Interviewer: The target is the SOSS complex subunit B homolog from Spermatophyta.

Target sequence: MRRAIQLKDIVPAATNTVNTQFILLEKGSIAQDGKEMTCLALVADATASVHFQMWGSECKTFEPGNIIHLADGIFSYHKNNLVLRAGKRGKAEKVGEFTMLFVETPNMSEIRGARDPNNPKKFVQEATVSPHSKIFTPSR

Starting minibinder sequence: MSKEEREKIIRLIIYHAKLMIRKIRKFEELLEENGEPSDEETEKFVREAIKIMRSMEKLIEELEKSQ

Predicted starting complex, target first:
């Protein structure tokens, strides 16, 4: 298996540079955006969780417990939410089920990035440490 | 089996329980919002829950055989 970047290490960018692998924990509601279905999901690996934006057939193909490999994905803002997605150039593919360890915090979509005032091309992390998803709240 | 392997199996069992808890809570929210679920929603819930349970059963069997 090719080595993937860990979720804790993803950085927002407008380019297809993310190669990673995660387990799907929970799916949100399926919505329509024109002719395309969309569905947000909580996904995780052993280092972090993140919100994964699914499109089209992905919305029905992937289920909780699926282990998904994402090739050439994008981690960027979409409608004011920071999400991981395959986009038109990337591909998400089921590669297994259930046998992946995971953590639910930090959720990388809840880490607010701000530009360093001394270096506008660099992001700095907001004060919140290890935030959990505000959309997919953890089990108590 | 080694101690490290046993600890990994125990953690995987716990993670299966977490997945099941999330699924049940999501189904409870659906019931509270919509009342009676459709046949399709029920079939999907049951099918997915069974997959989690069967995967967890195999892990429990592995742990018990290693005693």
């Amino acid at each position: 298996m090719r080595r993937a970047i860990q979720l804790k290490d993803i950085v927002p960018a407008a380019t297809n540079t993310v190669n990673t692998q995660f387990i799907l924990l929970e799916k949100g509601s399926i919505a329509q955006d024109g002719k395309e279905m969309t569905c947000l999901a909580l996904v995780a690996d052993a280092t972090a969780s993140v919100h994964f934006q699914m499109w089209g057939s992905e919305c029905k193909t992937f289920e909780p417990g699926n282990i998904i490999h994402l090739a050439d994905g994008i981690f960027s803002y979409h409608k004011n939410n920071l999400v991981l997605r395959a986009g038109k150039r990337g591909k998400a593919e089921k590669v297994g089920e259930f046998t992946m360890l995971f953590v639910e915090t930090p959720n990388m979509s809840e880490i607010r990035g701000a530009r360093d005032p001394n270096n506008p091309k660099k992001f700095v992390q907001e004060a919140t440490v290890s935030p959990h998803s505000k959309i997919f709240t953890p089990s108590r | 089996m080694s101690k490290e392997e046993r600890e990994k199996i125990i953690r995987l069992i716990i993670y299966h329980a977490k997945l099941m808890i999330r699924k049940i809570r999501k189904f409870e929210e659906l019931l509270e919002e919509n009342g009676e679920p459709s046949d399709e929603e029920t079939e999907k819930f049951v099918r997915e829950a069974i997959k989690i349970m069967r995967s967890m059963e195999k892990l429990i069997e592995e742990l018990e055989k290693s005693q």

Designer: All the structures and binding effects here are computed from predicted interfaces, not measured.

Interviewer: With the starting binder as the parent, what does I52L do?

Designer: Predicted binding is improved, and this mutant becomes the parent. Position 52, in the binder's second helix, rests against target F98 with either side chain, so leucine may simply fit the ring better. Elsewhere, binder L12 gains contact with target M100 and binder H16 with target T99, while the salt bridge to target E63 passes from binder K51 to K44.

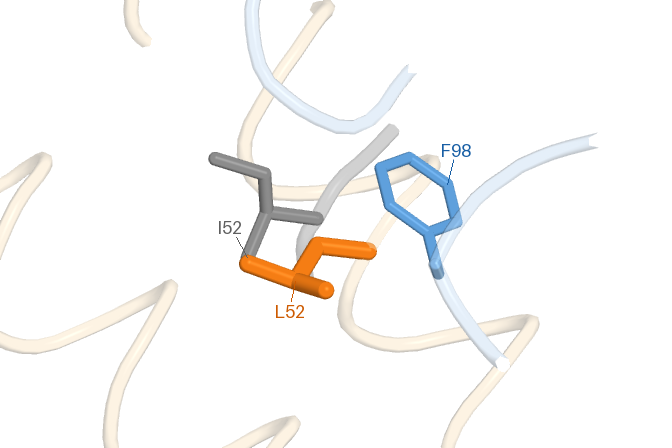
Binder mutation I52L beside target F98, with the old side chain gray, the new one orange and the target blue. These views use one predicted model apiece and draw its polar contacts as dashes; the text follows the consensus of the predictions, so the two can differ.

Interviewer: What about R22Q with L59A?

Designer: That mutant is predicted to bind more weakly. In the parent's first helix, R22 touches target L25, forms salt bridges with E26 and E104, and hydrogen bonds to the T137 backbone. Binder L59 has no consistent target contact. The mutant cannot be placed reliably, so the lost charge is only a plausible cause, and L59A may contribute.

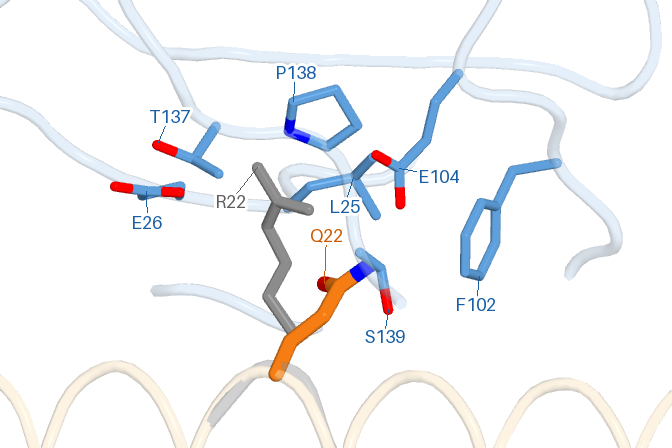
R22Q overlaid on the parent's pose, near target L25, E26, E104 and T137.

Interviewer: And R22Y by itself?

Designer: It is expected to reduce affinity, and here position 22 alone is responsible. The bound arrangement is uncertain, but a neutral tyrosine cannot reproduce arginine's salt bridges to target E26 and E104.

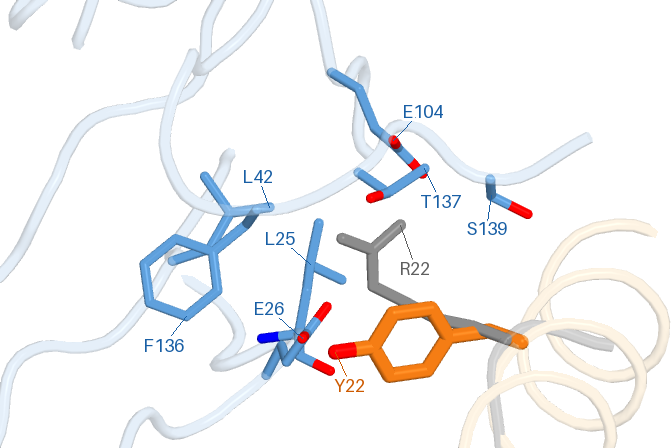
R22Y overlaid on the parent's pose, among target L25, E26, L42 and E104.

Interviewer: How does K18Q with R22V fare?

Designer: Predicted binding is greatly reduced. Binder K18 only grazes target F102 and S139, so losing R22's polar contacts seems the likelier cause. Both mutations remove a positive charge, though, and there is no dependable structure to interpret.

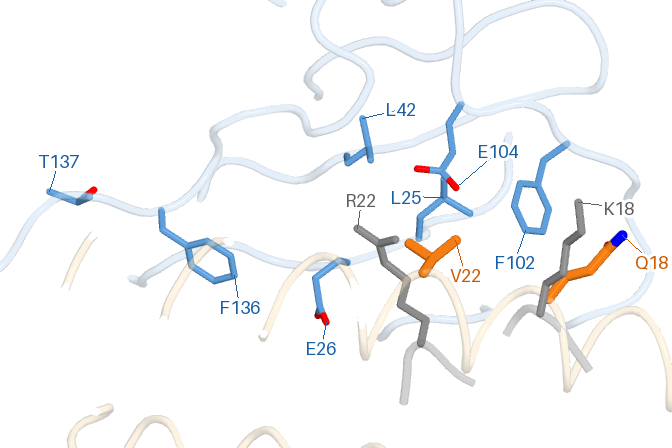
R22V and K18Q, with target L25, E26, F102 and E104.

Interviewer: What happens with Y15N and E29R?

Designer: Predicted binding is greatly improved, and both first-helix mutations are carried forward. Binder Y15 lies against target L101 and F102 and hydrogen bonds to the F102 backbone. The smaller N15 keeps both F102 interactions, while binder K8 picks up L101. Binder E29 has no regular partner, whereas R29 just reaches target E26. Binder K18 also settles against target S139, although binder L19 loses target F98 and binder K26 stops packing against target E26. A compact hydrogen-bonding group and a better charge match could both help, but their shares cannot be separated.

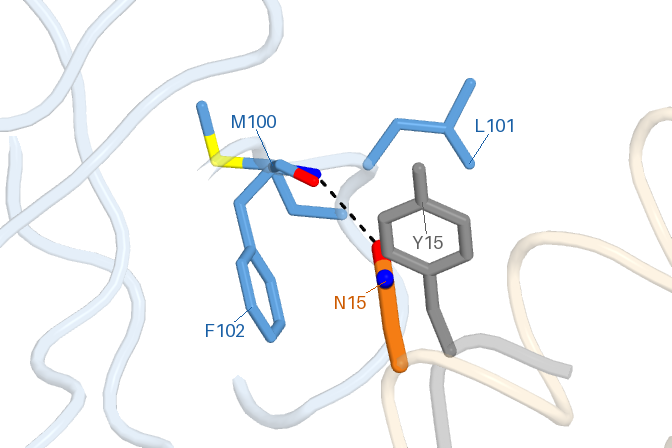
Y15N beside target M100, L101 and F102.

Interviewer: On that parent, what do R22H and K51M do?

Designer: The mutant is predicted to bind much more weakly. Binder H22 still touches target L25, but offers E26 and E104 hydrogen bonds in place of salt bridges and misses the T137 backbone. Binder M51 keeps target F98 and gives up lysine's salt bridge with E97. Losing charge pairing on both helices probably accounts for the drop.

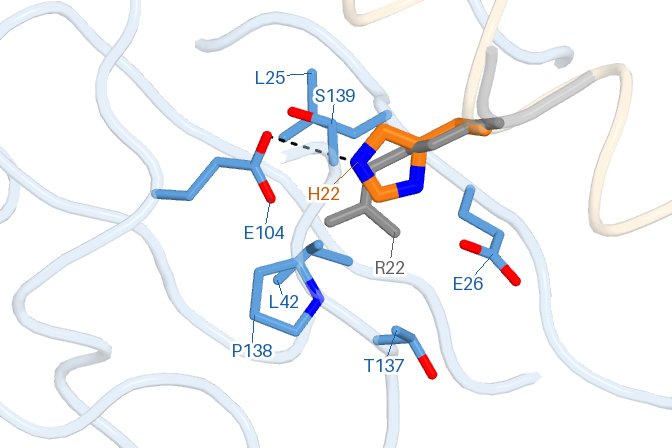
R22H among target L25, E26, E104 and T137.

Interviewer: Suppose R22Y comes with K18R?

Designer: Predicted affinity falls sharply. Binder Y22 spreads across target L25, E26, L42, E104 and S139 and hydrogen bonds to E104. Binder R18 adds contact with target F102 and a hydrogen bond to S139. All that contact apparently cannot replace R22's salt bridges and backbone hydrogen bond.

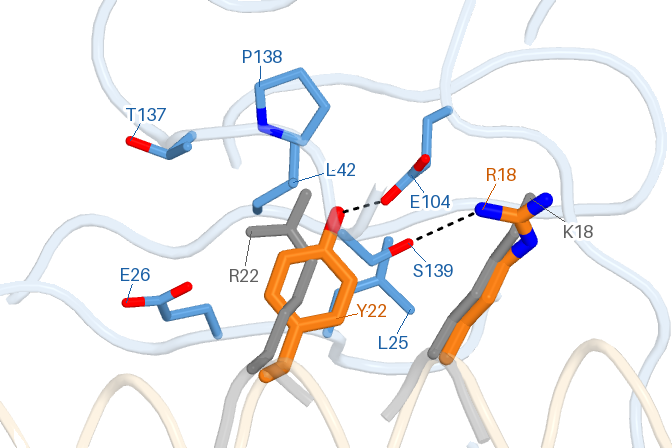
R22Y and K18R, with target L25, E26, L42, E104 and S139.

Interviewer: And K18R with K44Y?

Designer: Predicted binding is essentially unchanged, so the parent stays. Binder K18 rests on target S139, while R18 only skims F102, S139 and R140. Binder Y44 trades a salt bridge with target E63 for a hydrogen bond and packing. Binder E48 no longer sits near the like-charged E63, but binder K51 loses its salt bridge to target E97, so gains and losses may cancel.

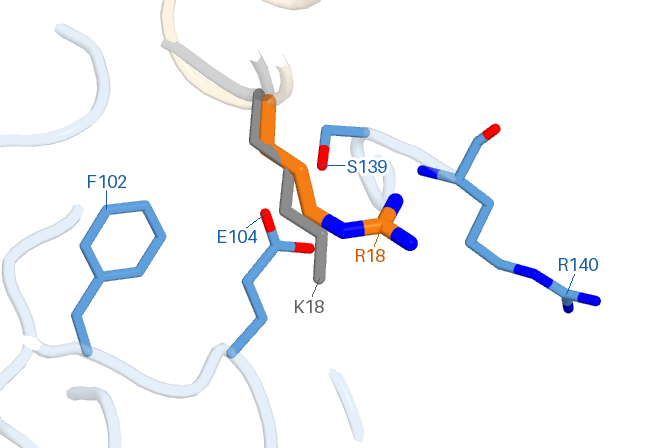
K18R near target F102, E104, S139 and R140.

Interviewer: What about two phenylalanines, L19F and L52F?

Designer: They are expected to reduce affinity substantially. Binder F19 retains leucine's contacts with target L25 and F102 and extends to P64 and G65, while binder F52 stays on target F98. Among other shifts, binder K8 loses target L101 and binder K18 loses target S139. The larger rings may disturb how the helices sit, though the contacts give no clear explanation.

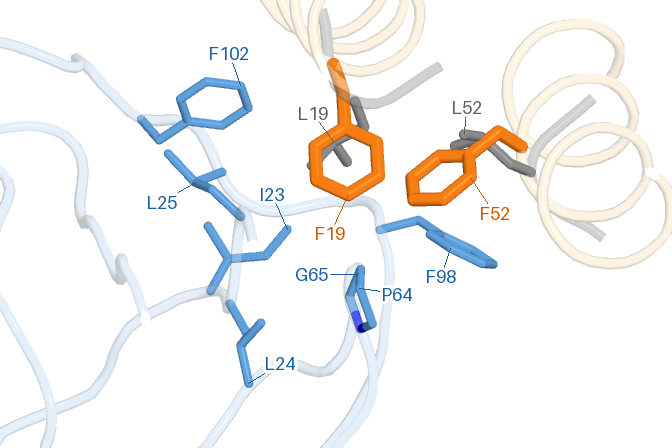
L19F and L52F, with target L25, P64, G65, F98 and F102.

Interviewer: How does L12N with K18R compare?

Designer: Predicted binding is reduced. Binder L12 covers target T99, M100 and L101, whereas N12 reaches only T99. Binder R18 gains a salt bridge to target E104 and a hydrogen bond to the F102 backbone, while binder N15 switches its backbone bond from target F102 to F98. The lost hydrophobic coverage may outweigh the new polar contacts.

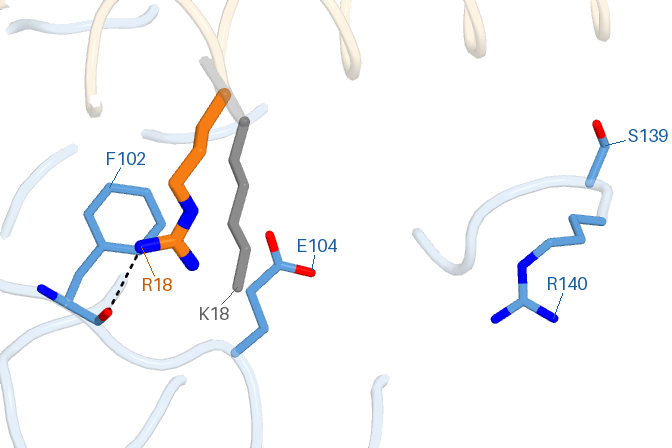
K18R with target F102, E104, S139 and R140.

Interviewer: What do L19Y and K51L give?

Designer: A mutant predicted to bind far more weakly, with no trustworthy placement on the target. In the parent, L19 lies against target L25 and F102, and binder K51 touches target F98 and pairs with E97. Crowding by tyrosine or removal of that salt bridge could be responsible.

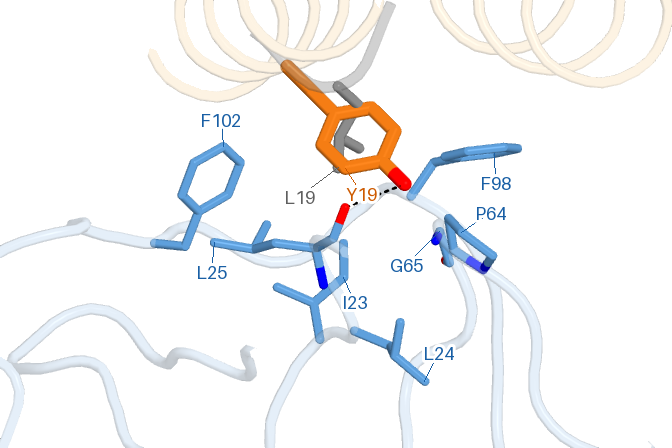
L19Y near target L25, P64, F98 and F102.

Interviewer: And R22L with R25E?

Designer: Expected affinity is lower. Binder L22 retains only target L25 from arginine's many partners. Binder E25 forms a salt bridge with target R140, replacing R25's hydrogen bonds to the target backbone at P138 and S139. That new pair seems insufficient to cover the losses.

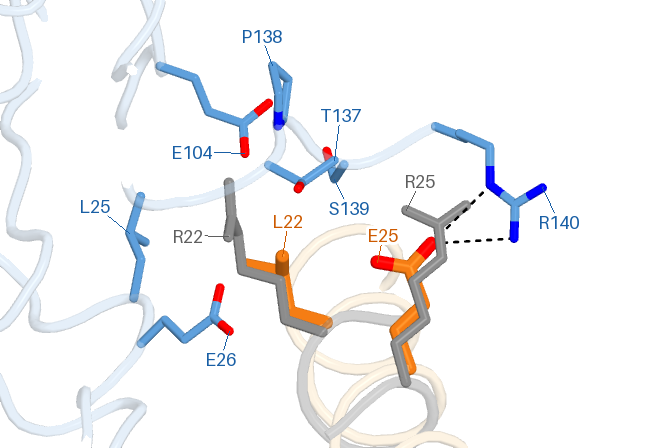
R22L and R25E, with target L25, E26, E104, S139 and R140.

Interviewer: What does R25L do alone?

Designer: It leaves predicted binding about the same and is not carried forward. The binder's new leucine leans on target S139 without arginine's backbone hydrogen bonds, and binder K18 loses its S139 contact. Those bonds to the target's terminal loop therefore look replaceable.

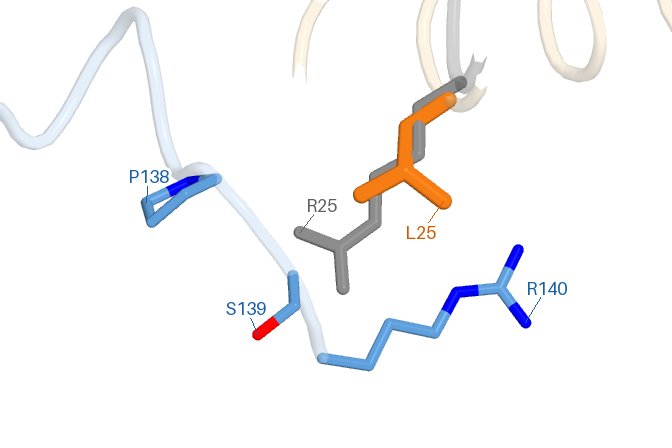
R25L beside target P138, S139 and R140.

Interviewer: What about R22V with the reversion L52I?

Designer: This one is predicted to bind more weakly. Binder V22 touches target L25 but cannot pair with E26 or E104. Binder I52 still meets target F98, yet the contacts that accompany leucine there, binder L12 to target M100 and binder H16 to target T99, disappear. Both mutations plausibly contribute.

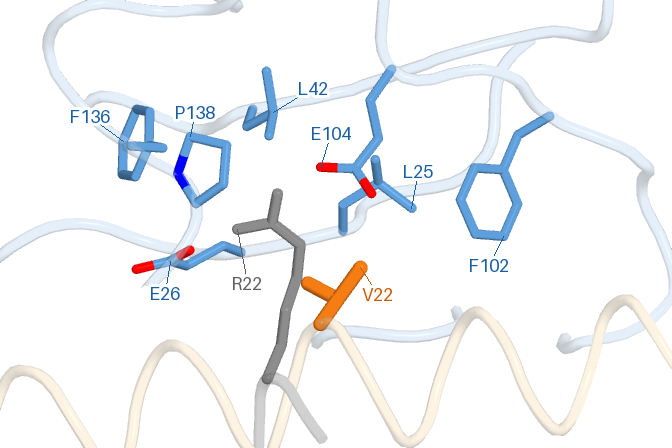
R22V among target L25, E26, F102 and E104.

Interviewer: How about H16F?

Designer: Predicted binding is greatly reduced. H16, in the binder's first helix, touches target F98 and T99, while phenylalanine touches only F98. That small difference hardly explains so large an effect. Histidine's smaller size or polar ring may matter here.

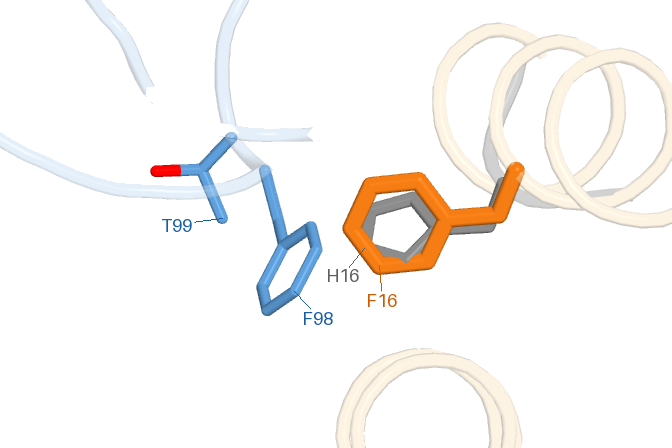
H16F beside target F98 and T99.

Interviewer: And T42I with E48R?

Designer: The pair is expected to enhance affinity, making this mutant the parent. In the second helix, binder E48 sits near target E63, another negative charge. R48 instead forms a salt bridge with target E97 and hydrogen bonds to the P64 backbone. Binder H16 loses target T99, and binder K18 loses target S139. The charge reversal is the likelier source of the gain, since position 42 has no consistent target contact either way, but an indirect effect of T42I remains possible.

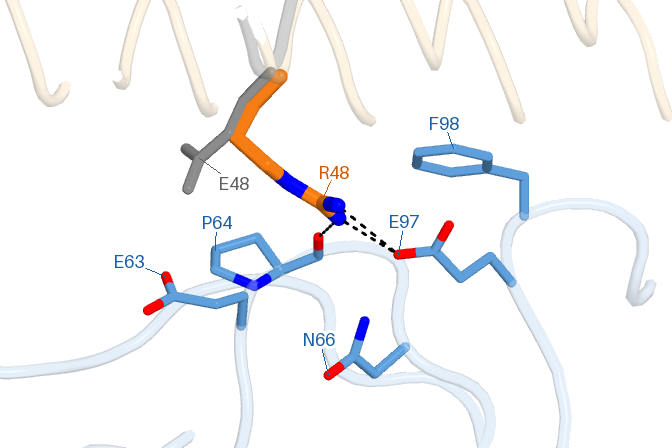
E48R among target E63, P64, N66, E97 and F98.

Interviewer: From there, what do L12F and L52P do?

Designer: Predicted affinity drops steeply. Binder F12 touches target F98 and T99, abandoning M100 and L101, and binder P52 loses leucine's contact with F98. Binder N15 also loses its hydrogen bond to target F102. Proline tends to disrupt helices, which may compound the poorer fit.

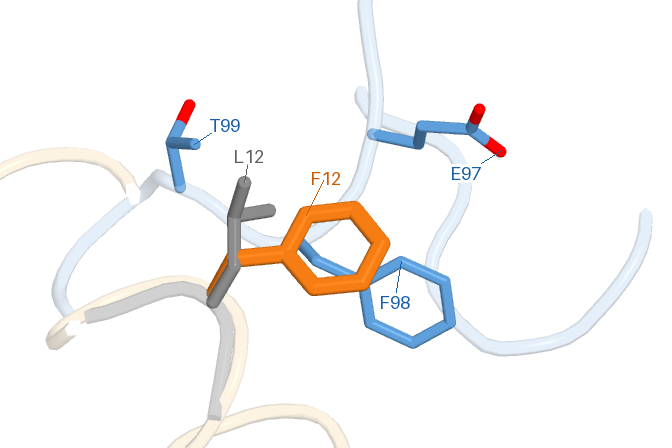
L12F near target E97, F98 and T99, with the parent overlaid on the mutant's pose.

Interviewer: What about N15R with R22T?

Designer: The mutant is predicted to bind much more weakly. The binder adopts a different pose, with R15 taking over the salt bridges to target E26 and E104 and binder T22 landing on target F98. The hydrogen bond from position 15 to the F102 backbone is gone. Supplying those glutamates with an arginine appears insufficient when the rest of the binder shifts.

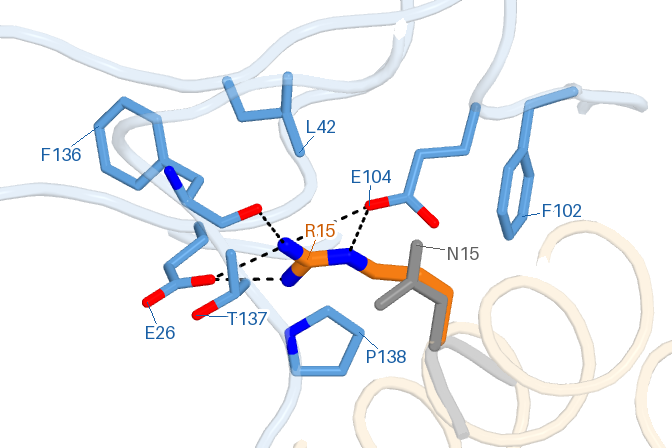
N15R near target E26, F102, E104 and F136, with the parent overlaid on the mutant's pose.

Interviewer: Which design comes out best overall?

Designer: The one carrying Y15N, E29R, T42I, E48R and I52L. It is predicted to bind far more tightly than the starting binder, and its interface is modelled with confidence.

Its sequence: MSKEEREKIIRLIINHAKLMIRKIRKFERLLEENGEPSDEEIEKFVRRAIKLMRSMEKLIEELEKSQ

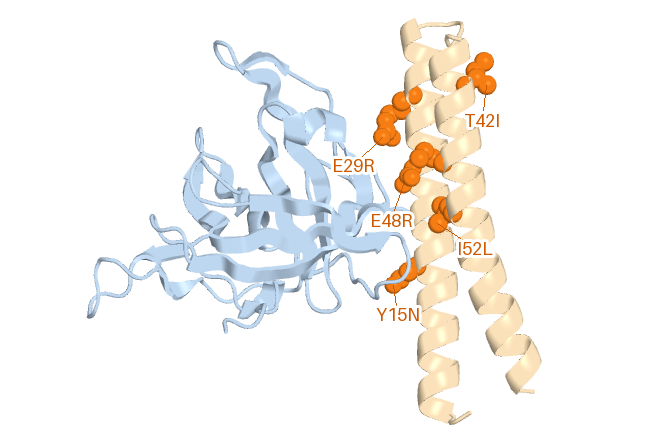
The whole final complex, with the target pale blue, the binder pale orange and side chains that differ from the start as orange spheres.

Interviewer: So what does this target want from a binder?

Designer: The predictions favor arginine at binder position 22, bridging target E26 and E104 and hydrogen bonding to the backbone at F136 and T137. Every mutant that replaces it has reduced predicted binding. Positive charge also appears to suit the other acidic sites: binder R29, K44 and R48 pair with target E26, E63 and E97, respectively.

Along the target loop from F98 to F102, they favor moderately sized side chains. Binder L12 covers target T99 through L101, binder N15 bonds to the F102 backbone, binder L19 meets target L25 and F102, and binder H16, K51, L52 and S55 gather around target F98. Binder position 25 tolerates leucine, and positions 18 and 44 show some latitude.

The predictions argue against phenylalanine at binder position 16 and against moving the arginine away from 22. With less certainty, because those mutations come in pairs, they also disfavor aromatic rings at 12, 19 and 52, asparagine at 12, proline at 52, and glutamates at 29 and 48 near the target's own negative charges.